A methionine, on a helix among isoleucines and long arginine side chains, marks the site where this antibody Fv meets its target, a DUF5678 domain-containing protein from the Patescibacteria group.

Target sequence: MTKYKKYFQEMRGANQEAFKQFRKIHDLFATDRVRYQDDFNREGQKIMEIIQEWEKRLCSRMEGGKNSVYSANLSEKFRNEIRSEFPKIDLVGVRLTFAA

Starting Fv: VH: QVQLVQSGAEVKKPGSSVKVSCKASGYTFMESSTSWVRQAPGQGLEYLGYIAYHNGDTNYNEKFKGRVTITADKSTSTAYMELSSLRSEDTAVYYCARPSRFSFFPNDIAVWGQGTMVTVSS VL: DVVMTQSPLSLPVTLGQPASISCRSSQSLVNSNGNTMLNWFQQRPGQSPRRLIYKLSNRDSGVPDRFSGSGSGTDFTLKISRVEAEDVGVYYCMQNLYLNPTFGQGTKLEIK

Predicted starting complex, target first:
Amino acid sequence: MTKYKKYFQEMRGANQEAFKQFRKIHDLFATDRVRYQDDFNREGQKIMEIIQEWEKRLCSRMEGGKNSVYSANLSEKFRNEIRSEFPKIDLVGVRLTFAA
Amino acid sequence: QVQLVQSGAEVKKPGSSVKVSCKASGYTFMESSTSWVRQAPGQGLEYLGYIAYHNGDTNYNEKFKGRVTITADKSTSTAYMELSSLRSEDTAVYYCARPSRFSFFPNDIAVWGQGTMVTVSS
Amino acid sequence: DVVMTQSPLSLPVTLGQPASISCRSSQSLVNSNGNTMLNWFQQRPGQSPRRLIYKLSNRDSGVPDRFSGSGSGTDFTLKISRVEAEDVGVYYCMQNLYLNPTFGQGTKLEIK
């Protein structure tokens, strides 16, 4: 298991209820974006706060030395693990004018 | 450092199609999105749409619905915009653009390609 | 779509003097995270646009500190504290709060 997958699983494990609720709303939002937009953004905000905190810790572990390039690459890979699990994560906070 | 290099200028006849390419380098192509924006001569900027690579989602400006198709080729780190049923009004510089490296927002625009002039004339 | 309205459309300025460009949106640009999703771009003659400001007031990397952005949820200002010759070009505001981003008409900054 790669470092990024393990770190993502640790984050989910430490925040099981929040990710369980977000999974539910995320999947509903994928079926009907207009109907579930408000719930998606509300639960998604909680997830984004968790992601930001864990990403900050990830970058801090690497910045004890001169590893800013490694920190940027690790952050990118961590985010991609999140996108793999939650394909609609990028839409948290985006307002839909009209759903198709 | 993200760099976006677009295909060269095109001259097209009305009723035909054009396909513009945008090759990305500097970070993983698959983990972000690409937007397309055009600018008619002497005019302002007009958004066409985006593709988000990780899930294949597209969004198109309703003005261009049915005429614009945005795709990506993962093996070459290249995005494409195809505009069909060309009219003289479609004469413009076509830009690709991408979010900053750490942005989640698929419609964020931080880095621009050099532009591709598409001229539609009889 | 959110209508973005810029003023003035043409802005002649004397070198070394301040410049101010207004942008108004037809709707609030504050998202659920409390961020104001308003961006500013500069397009120098013959060049691609370049981002100056994102999320209302954050300068992009390499942008001189003479550029600043400010505003409310619907009323926004780009300021240049001292205009230099390299600042000639067209300036655009853009919202990306909504799925379909929209641009202002542009403000052409010229040296008198």
């Amino acid at each position: 298991m790669t470092k990024y997958k393990k770190y993502f699983q640790e984050m989910r494990g430490a925040n099981q209820e929040a990710f369980k609720q977000f999974r539910k709303i995320h999947d509903l939002f994928a079926t009907d974006r207009v109907r579930y937009q408000d719930d998606f953004n509300r639960e998604g905000q909680k997830i984004m706060e968790i992601i930001q905190e864990w990403e900050k810790r990830l970058c801090s572990r690497m910045e004890g030395g001169k590893n800013s390039v490694y920190s940027a690459n690790l952050s990118e890979k961590f985010r991609n693990e999140i996108r793999s699990e939650f394909p609609k994560i990028d839409l948290v906070g985006v307002r839909l004018t009209f759903a198709a | 450092q993200v760099q976006l290099v677009q295909s060269g200028a095109e001259v097209k006849k009305p009723g035909s199609s054009v396909k513009v390419s945008c090759k990305a380098s500097g970070y993983t192509f698959m983990e972000s999105s690409t937007s397309w924006v055009r600018q008619a001569p002497g005019q302002g900027l007009e958004y066409l749409g985006y593709i988000a690579y990780h899930n294949g989602d597209t969004n198109y400006n309703e003005k261009f619905k049915g005429r614009v198709t945005i795709t990506a080729d993962k093996s070459t780190s290249t995005a494409y915009m195809e505009l069909s049923s060309l009219r003289s009004e479609d004469t413009a510089v076509y830009y690709c653009a991408r979010p900053s490296r750490f942005s989640f927002f698929p419609n964020d625009i931080a880095v621009w390609g050099q532009g591709t002039m598409v001229t539609v004339s009889s | 779509d959110v209508v973005m309205t810029q003023s003035p459309l043409s802005l002649p300025v004397t070198l070394g003097q301040p410049a101010s460009i207004s942008c108004r949106s037809s709707q609030s640009l504050v998202n659920s995270n409390g961020n104001t999703m308003l961006n500013w771009f500069q397009q120098r003659p013959g060049q691609s646009p370049r981002r100056l400001i994102y999320k209302l007031s954050n300068r992009d990397s390499g942008v001189p500190d003479r550029f600043s952005g400010s505003g409310s949820g619907t009323d926004f200002t780009l300021k240049i504290s001292r205009v230099e010759a390299e600042d000639v070009g067209v300036y655009y505001c853009m919202q990306n709060l909504y799925l379909n981003p929209t641009f202002g008409q542009g403000t052409k900054l010229e040296i008198k």

The structures and binding effects described here may be plausible, but all are computed and none measured. Numbering runs sequentially along each chain. Antibody residues are marked heavy or light, and unmarked residues belong to the target.

At the start, CDR-H3 rests heavy Phe104 against that methionine, Met48, and its neighbours. CDR-H2 meets Pro87 and Lys88, while CDR-L3 follows the loop from Val94 to Thr97. Each variant is compared with its parent, the best design so far.

The first variant pairs heavy Glu31Tyr in CDR-H1 with heavy Arg101Glu in CDR-H3 and underperforms in silico. In the parent, the glutamate lies against Asn80 and the arginine forms a salt bridge with Glu76. The variant cannot be placed reliably, so repulsion from Glu76 is only an inference.

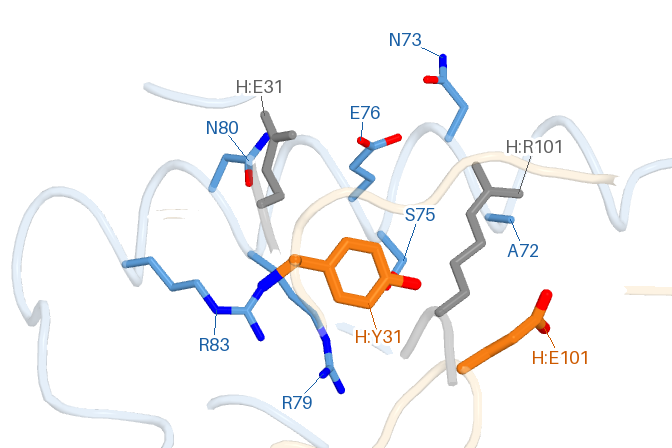
Heavy Glu31Tyr and Arg101Glu near Glu76, Asn80 and Arg83, with old side chains gray, new ones orange and target residues blue. Each close-up shows one of several predicted models, with close polar atoms joined by dashes; the description keeps to bonds found in a majority of the models.

Heavy Thr28Ile, in CDR-H1, comes out behind in the prediction. The threonine only grazes Glu76 and the variant has no dependable pose, so the contacts leave this loss unexplained.

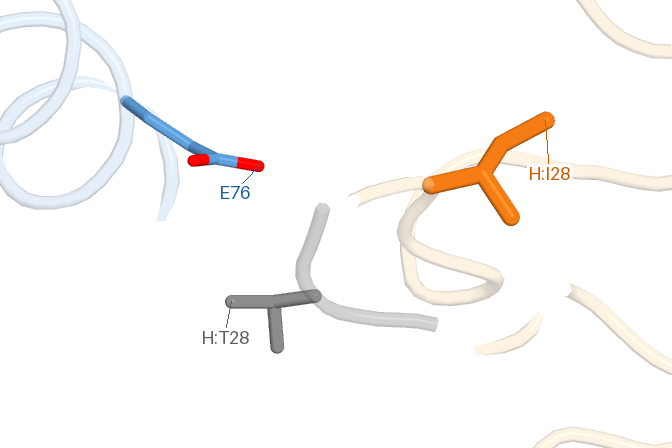
Heavy Thr28Ile beside Glu76, overlaid on the parent's pose.

With heavy Arg101Gln and Phe102Met plus light Leu99Trp in CDR-L3, the modelled interface deteriorates sharply. The original residues supply the Glu76 salt bridge, packing on Ala72, and packing on Val94 and Leu96, respectively. The new arrangement is uncertain, and no single substitution can be blamed.

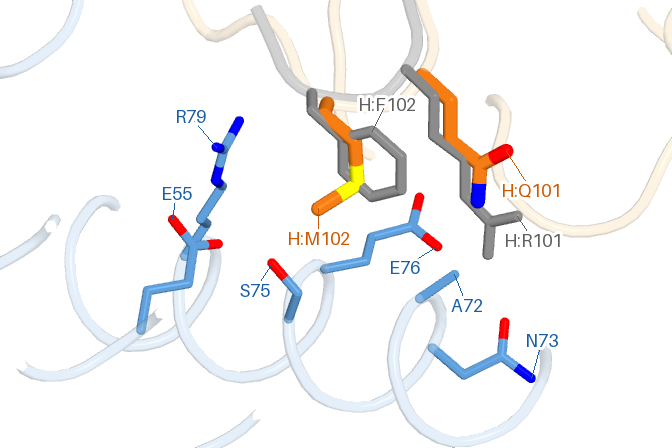
Heavy Arg101Gln and Phe102Met on the parent's pose, near Ala72, Glu76 and Arg79.

Heavy Phe105Arg, in CDR-H3, outperforms the parent in silico by a wide margin and replaces it. The arginine keeps the ring's contact with Val94 and adds a hydrogen bond to the Gly93 backbone, which a phenyl group cannot make. The pose also shifts, bringing heavy Arg101 to Cys59 and Glu63, so the benefit probably extends beyond that bond.

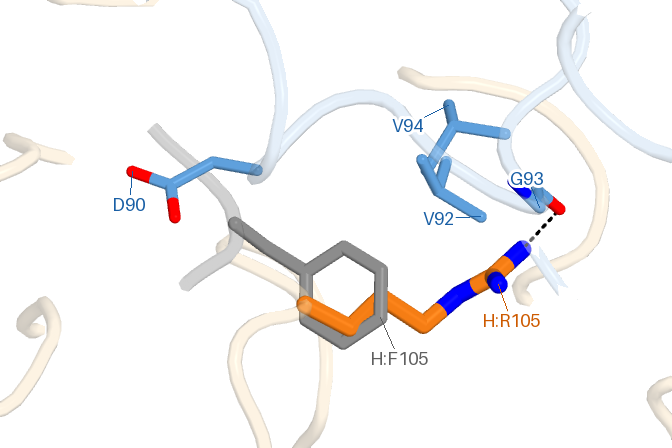
Heavy Phe105Arg beside Asp90, Gly93 and Val94.

Nearby, heavy Ser103Ile leaves the prediction level and is not kept. Either residue bonds to Arg79 through its backbone, which may explain the tolerance, although neighbouring backbone bonds to Arg79 and Gln52 disappear.

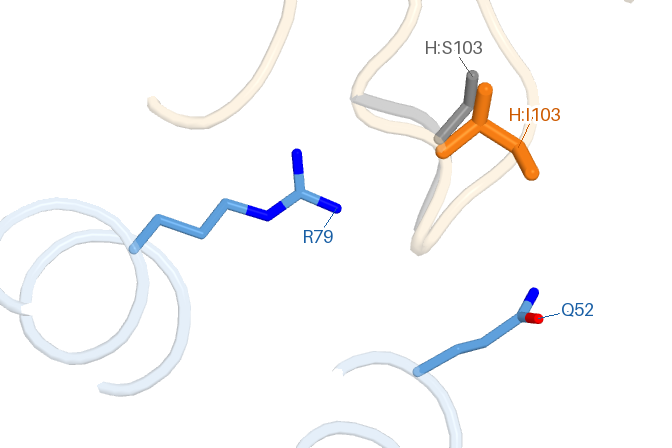
Heavy Ser103Ile with Gln52 and Arg79.

Combining heavy Thr28Tyr with light Asn31Val in CDR-L1 and light Tyr98Trp in CDR-L3 gives a variant that underperforms in silico. The valine settles against Gly93, but heavy position 28 loses Ala72, and the tryptophan keeps Arg95 while giving up Thr97. The larger side chains apparently offer no better fit.

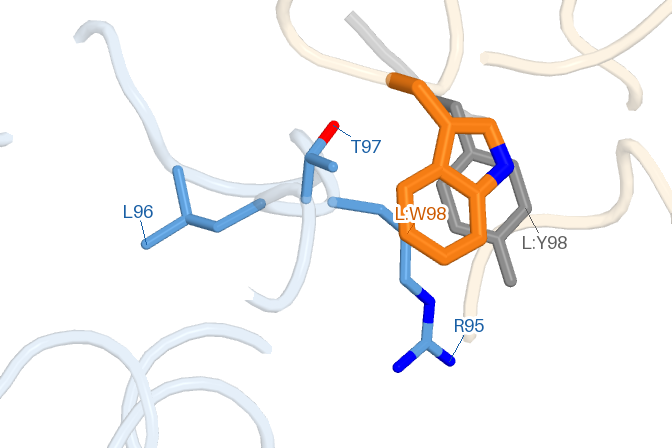
Light Tyr98Trp alongside Arg95, Leu96 and Thr97.

Heavy Tyr27Phe and Glu31Val in CDR-H1, together with light Tyr98Asp, come out behind in the prediction. The phenylalanine meets Ser68, the valine lies against Glu76 and Arg79, and the aspartate trades packing on Arg95 and Thr97 for an Arg95 salt bridge. An exposed charge pair may not repay the loss of a ring, but the contacts give no clear cause.

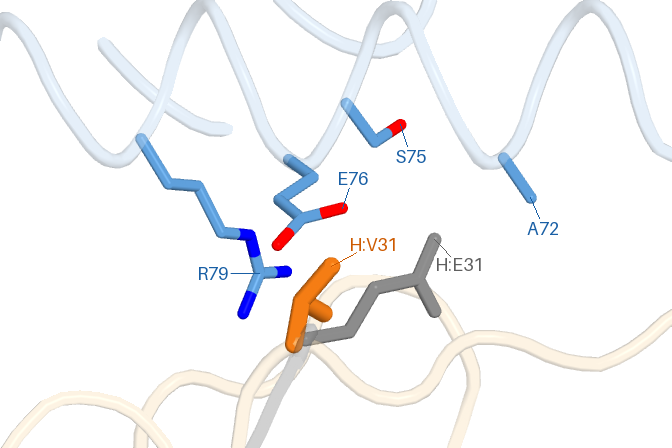
Heavy Glu31Val near Glu76 and Arg79.

The modelled interface improves with heavy Ser32Gln in CDR-H1 and heavy Phe104Tyr in CDR-H3, and both are carried forward. The tyrosine retains Met48, Ile51 and Arg79, gives up Arg83 and Ile89, and gains a hydrogen bond to Glu55, a natural partner for its hydroxyl. The glutamine only brushes Arg79, while light Asn35 gains a bond to Gln45. Each substitution's share is unresolved.

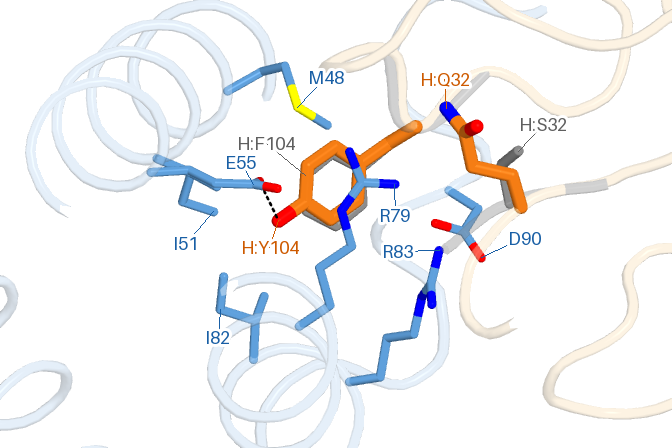
Heavy Phe104Tyr and Ser32Gln with Met48, Ile51, Glu55 and Arg79.

Heavy Arg101Tyr on its own underperforms in silico. The backbone bond to Arg79 survives, but the salt bridge to Glu63 goes, suggesting that positive charge matters at this point in CDR-H3.

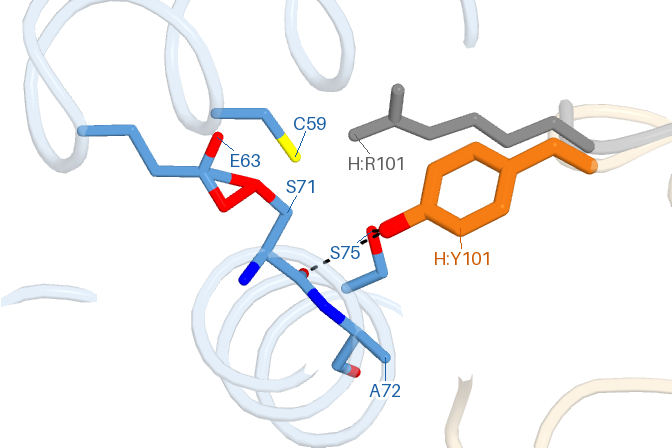
Heavy Arg101Tyr near Cys59, Glu63 and Ala72.

When heavy Ser103Thr, Tyr104Thr and Arg105Met are made together, the modelled interface deteriorates severely. No trustworthy pose emerges. Threonine is probably too small to replace the ring against Met48 and Ile51, and methionine cannot donate the arginine's hydrogen bond to Gly93.

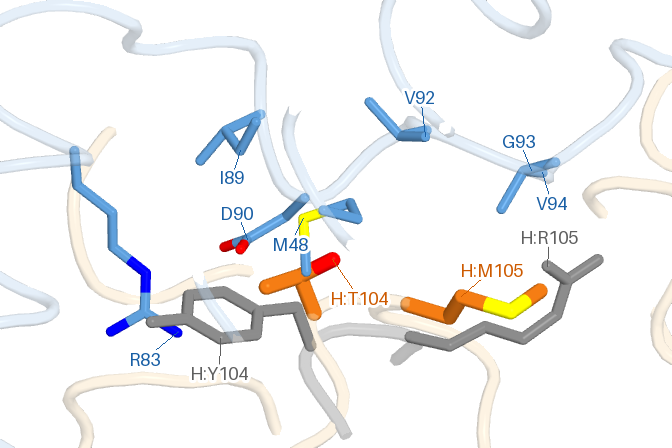
Heavy Tyr104Thr and Arg105Met with Met48, Gly93 and Val94.

The variant carrying heavy Tyr27Asn, Phe102Asn and Tyr104Arg falls behind in the prediction. Position 27 loses Ala72, position 102 leaves Glu55, Lys56 and Cys59, and the new arginine retains only Met48. Its charge may sit poorly near Arg79 and Arg83. The pose moves, and new CDR-H2 contacts with Pro87 and Lys88 evidently do not compensate.

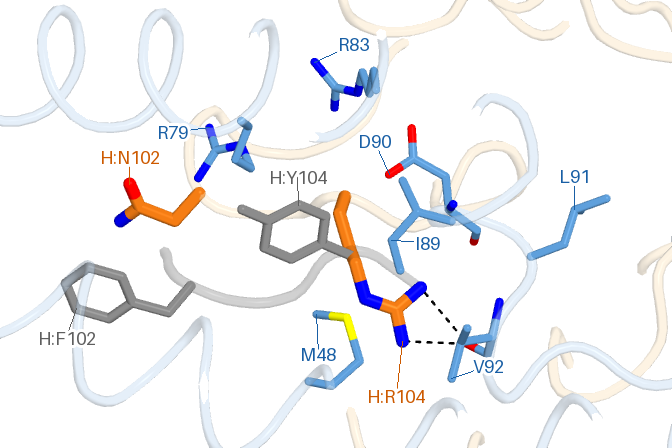
Heavy Tyr104Arg and Phe102Asn with Met48, Arg79 and Arg83.

Heavy Arg101Leu with heavy Tyr104Phe underperforms badly in silico. Leucine holds no lasting contact, forfeiting the Glu63 salt bridge, while phenylalanine packs more widely than tyrosine but loses the Glu55 bond. Since earlier parents carry this phenylalanine, the missing arginine is a likely contributor, though both changes may cost something.

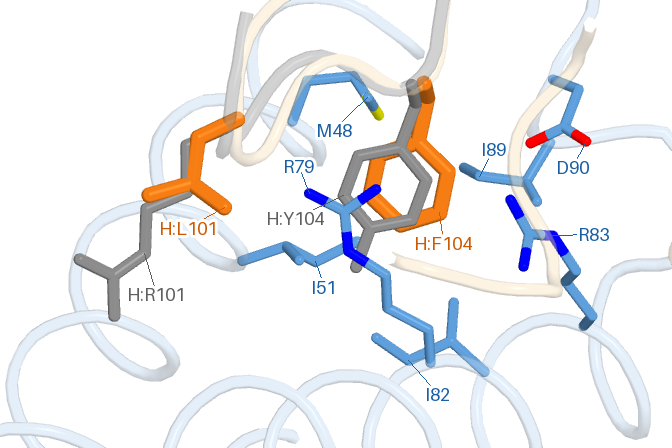
Heavy Tyr104Phe and Arg101Leu with Met48, Ile51, Arg79 and Ile89.

Heavy Asn55Asp in CDR-H2, combined with heavy Tyr104Trp and Pro106Val in CDR-H3, comes out ahead in the prediction and becomes the parent. Where the asparagine has no stable partner, the aspartate touches Pro87 and pairs with Lys88. The tryptophan gives up Glu55 but adds Ile82, Arg83 and Ile89, as suits a broad ring in a largely nonpolar pocket. Valine, unlike proline, has a backbone NH, and it forms a main-chain hydrogen bond with Asp90 while reaching Leu91. The pose shifts too, so credit belongs to the set.

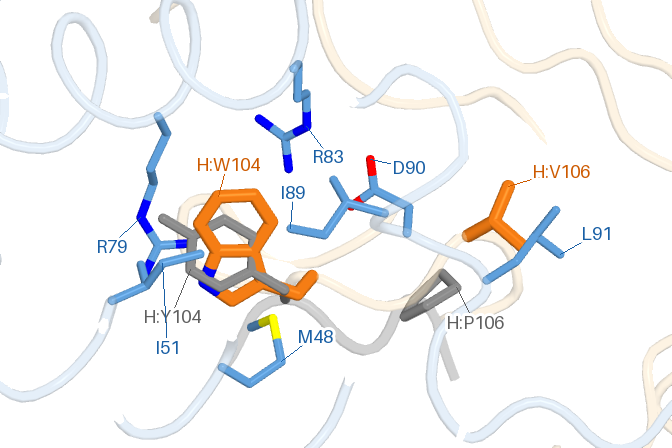
Heavy Tyr104Trp and Pro106Val among Met48, Ile51, Ile89, Asp90 and Leu91.

Heavy Val106Ile makes no appreciable difference in silico, and valine stays. The longer side chain keeps the same backbone bond and the same packing on Asp90 and Leu91.

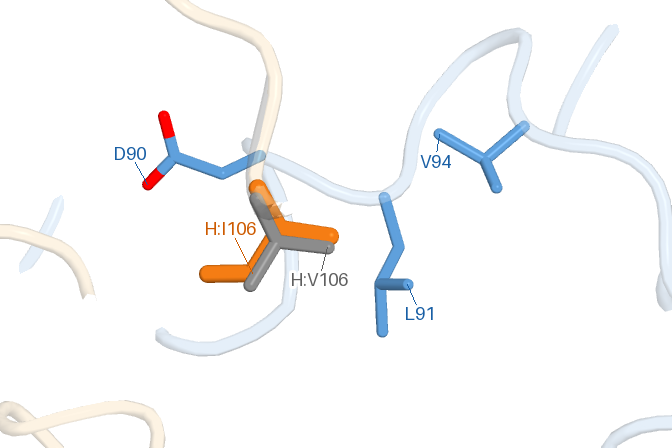
Heavy Val106Ile beside Asp90, Leu91 and Val94.

Light Leu97Val, in CDR-L3, ties with the parent in the prediction and is not retained. Both residues lie against Arg95 and pair with its backbone, an interaction that seems indifferent to this shortening.

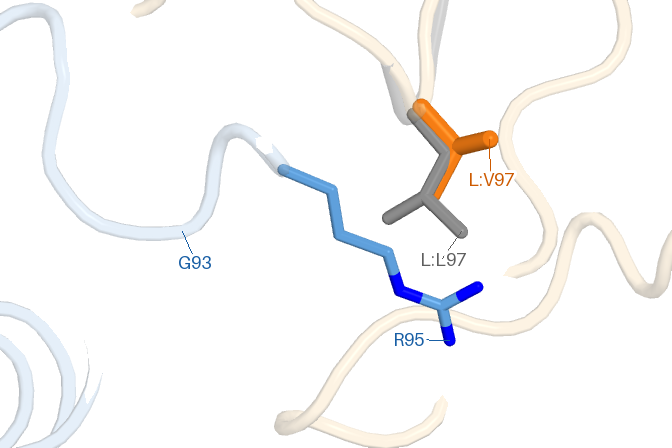
Light Leu97Val near Gly93 and Arg95.

With heavy Asp57Gln in CDR-H2, heavy Ser103Gln and light Tyr98Val, the modelled interface deteriorates greatly. Heavy position 57 loses its salt bridge to Arg33 and heavy position 103 its backbone bond to Arg83, although the valine still touches Arg95. The pose changes and contacts with Asn80, Ser84 and Pro87 are lost, suggesting a disturbance spread across the heavy-chain loops.

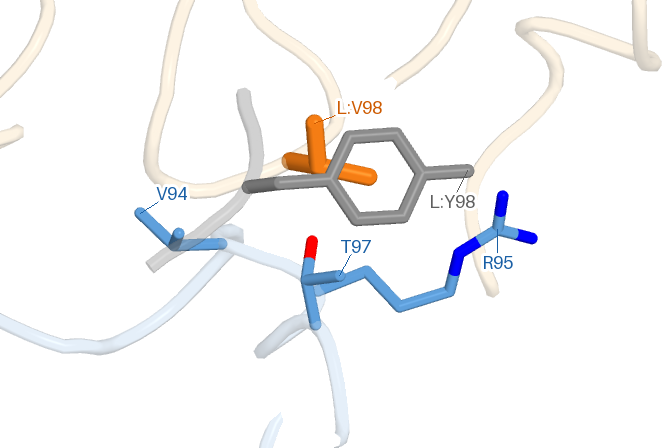
Light Tyr98Val alongside Val94, Arg95 and Thr97.

The best design overall carries heavy Ser32Gln, Asn55Asp, Phe104Trp, Phe105Arg and Pro106Val, with the light chain unchanged. It comes out far ahead of the start in the prediction, and its interface is modelled with confidence.

Final Fv: VH: QVQLVQSGAEVKKPGSSVKVSCKASGYTFMEQSTSWVRQAPGQGLEYLGYIAYHDGDTNYNEKFKGRVTITADKSTSTAYMELSSLRSEDTAVYYCARPSRFSWRVNDIAVWGQGTMVTVSS VL: DVVMTQSPLSLPVTLGQPASISCRSSQSLVNSNGNTMLNWFQQRPGQSPRRLIYKLSNRDSGVPDRFSGSGSGTDFTLKISRVEAEDVGVYYCMQNLYLNPTFGQGTKLEIK

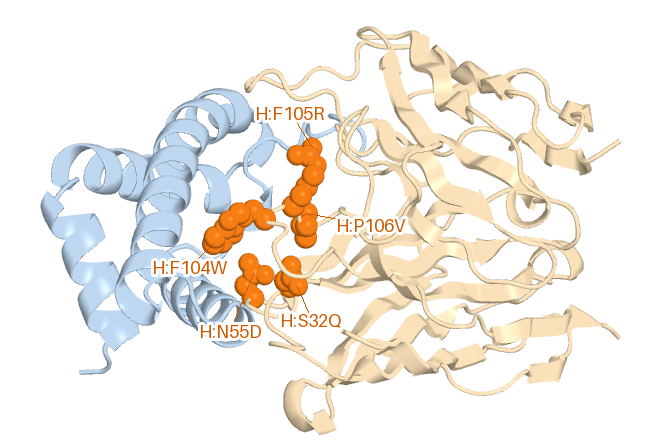
The final complex, with the target pale blue, the antibody pale orange and side chains that differ from the start as orange spheres.

The predictions favor an interface centred on CDR-H3. Heavy position 104 suits a large aromatic in the pocket around Met48, Ile51, Ile82 and Ile89. Heavy 105 suits arginine, which reaches the Gly93 backbone and gives the only gain traced to a single substitution. At heavy 106, valine or isoleucine can pair with the Asp90 backbone. Around this core the models favor complementary charges, with heavy Arg101 facing Glu76 or Glu63, depending on pose, and heavy Asp55 and Asp57 facing Lys88 and Arg33. Light residues 97 to 99 hold the Arg95 loop through backbone bonds and packing.

Isoleucine at heavy 103 and valine at light 97 appear tolerated. The predictions argue against removing the charge at heavy 101 or enlarging heavy Thr28. On the evidence of combined substitutions only, they also discourage losing the ring at heavy 104 or replacing light Tyr98.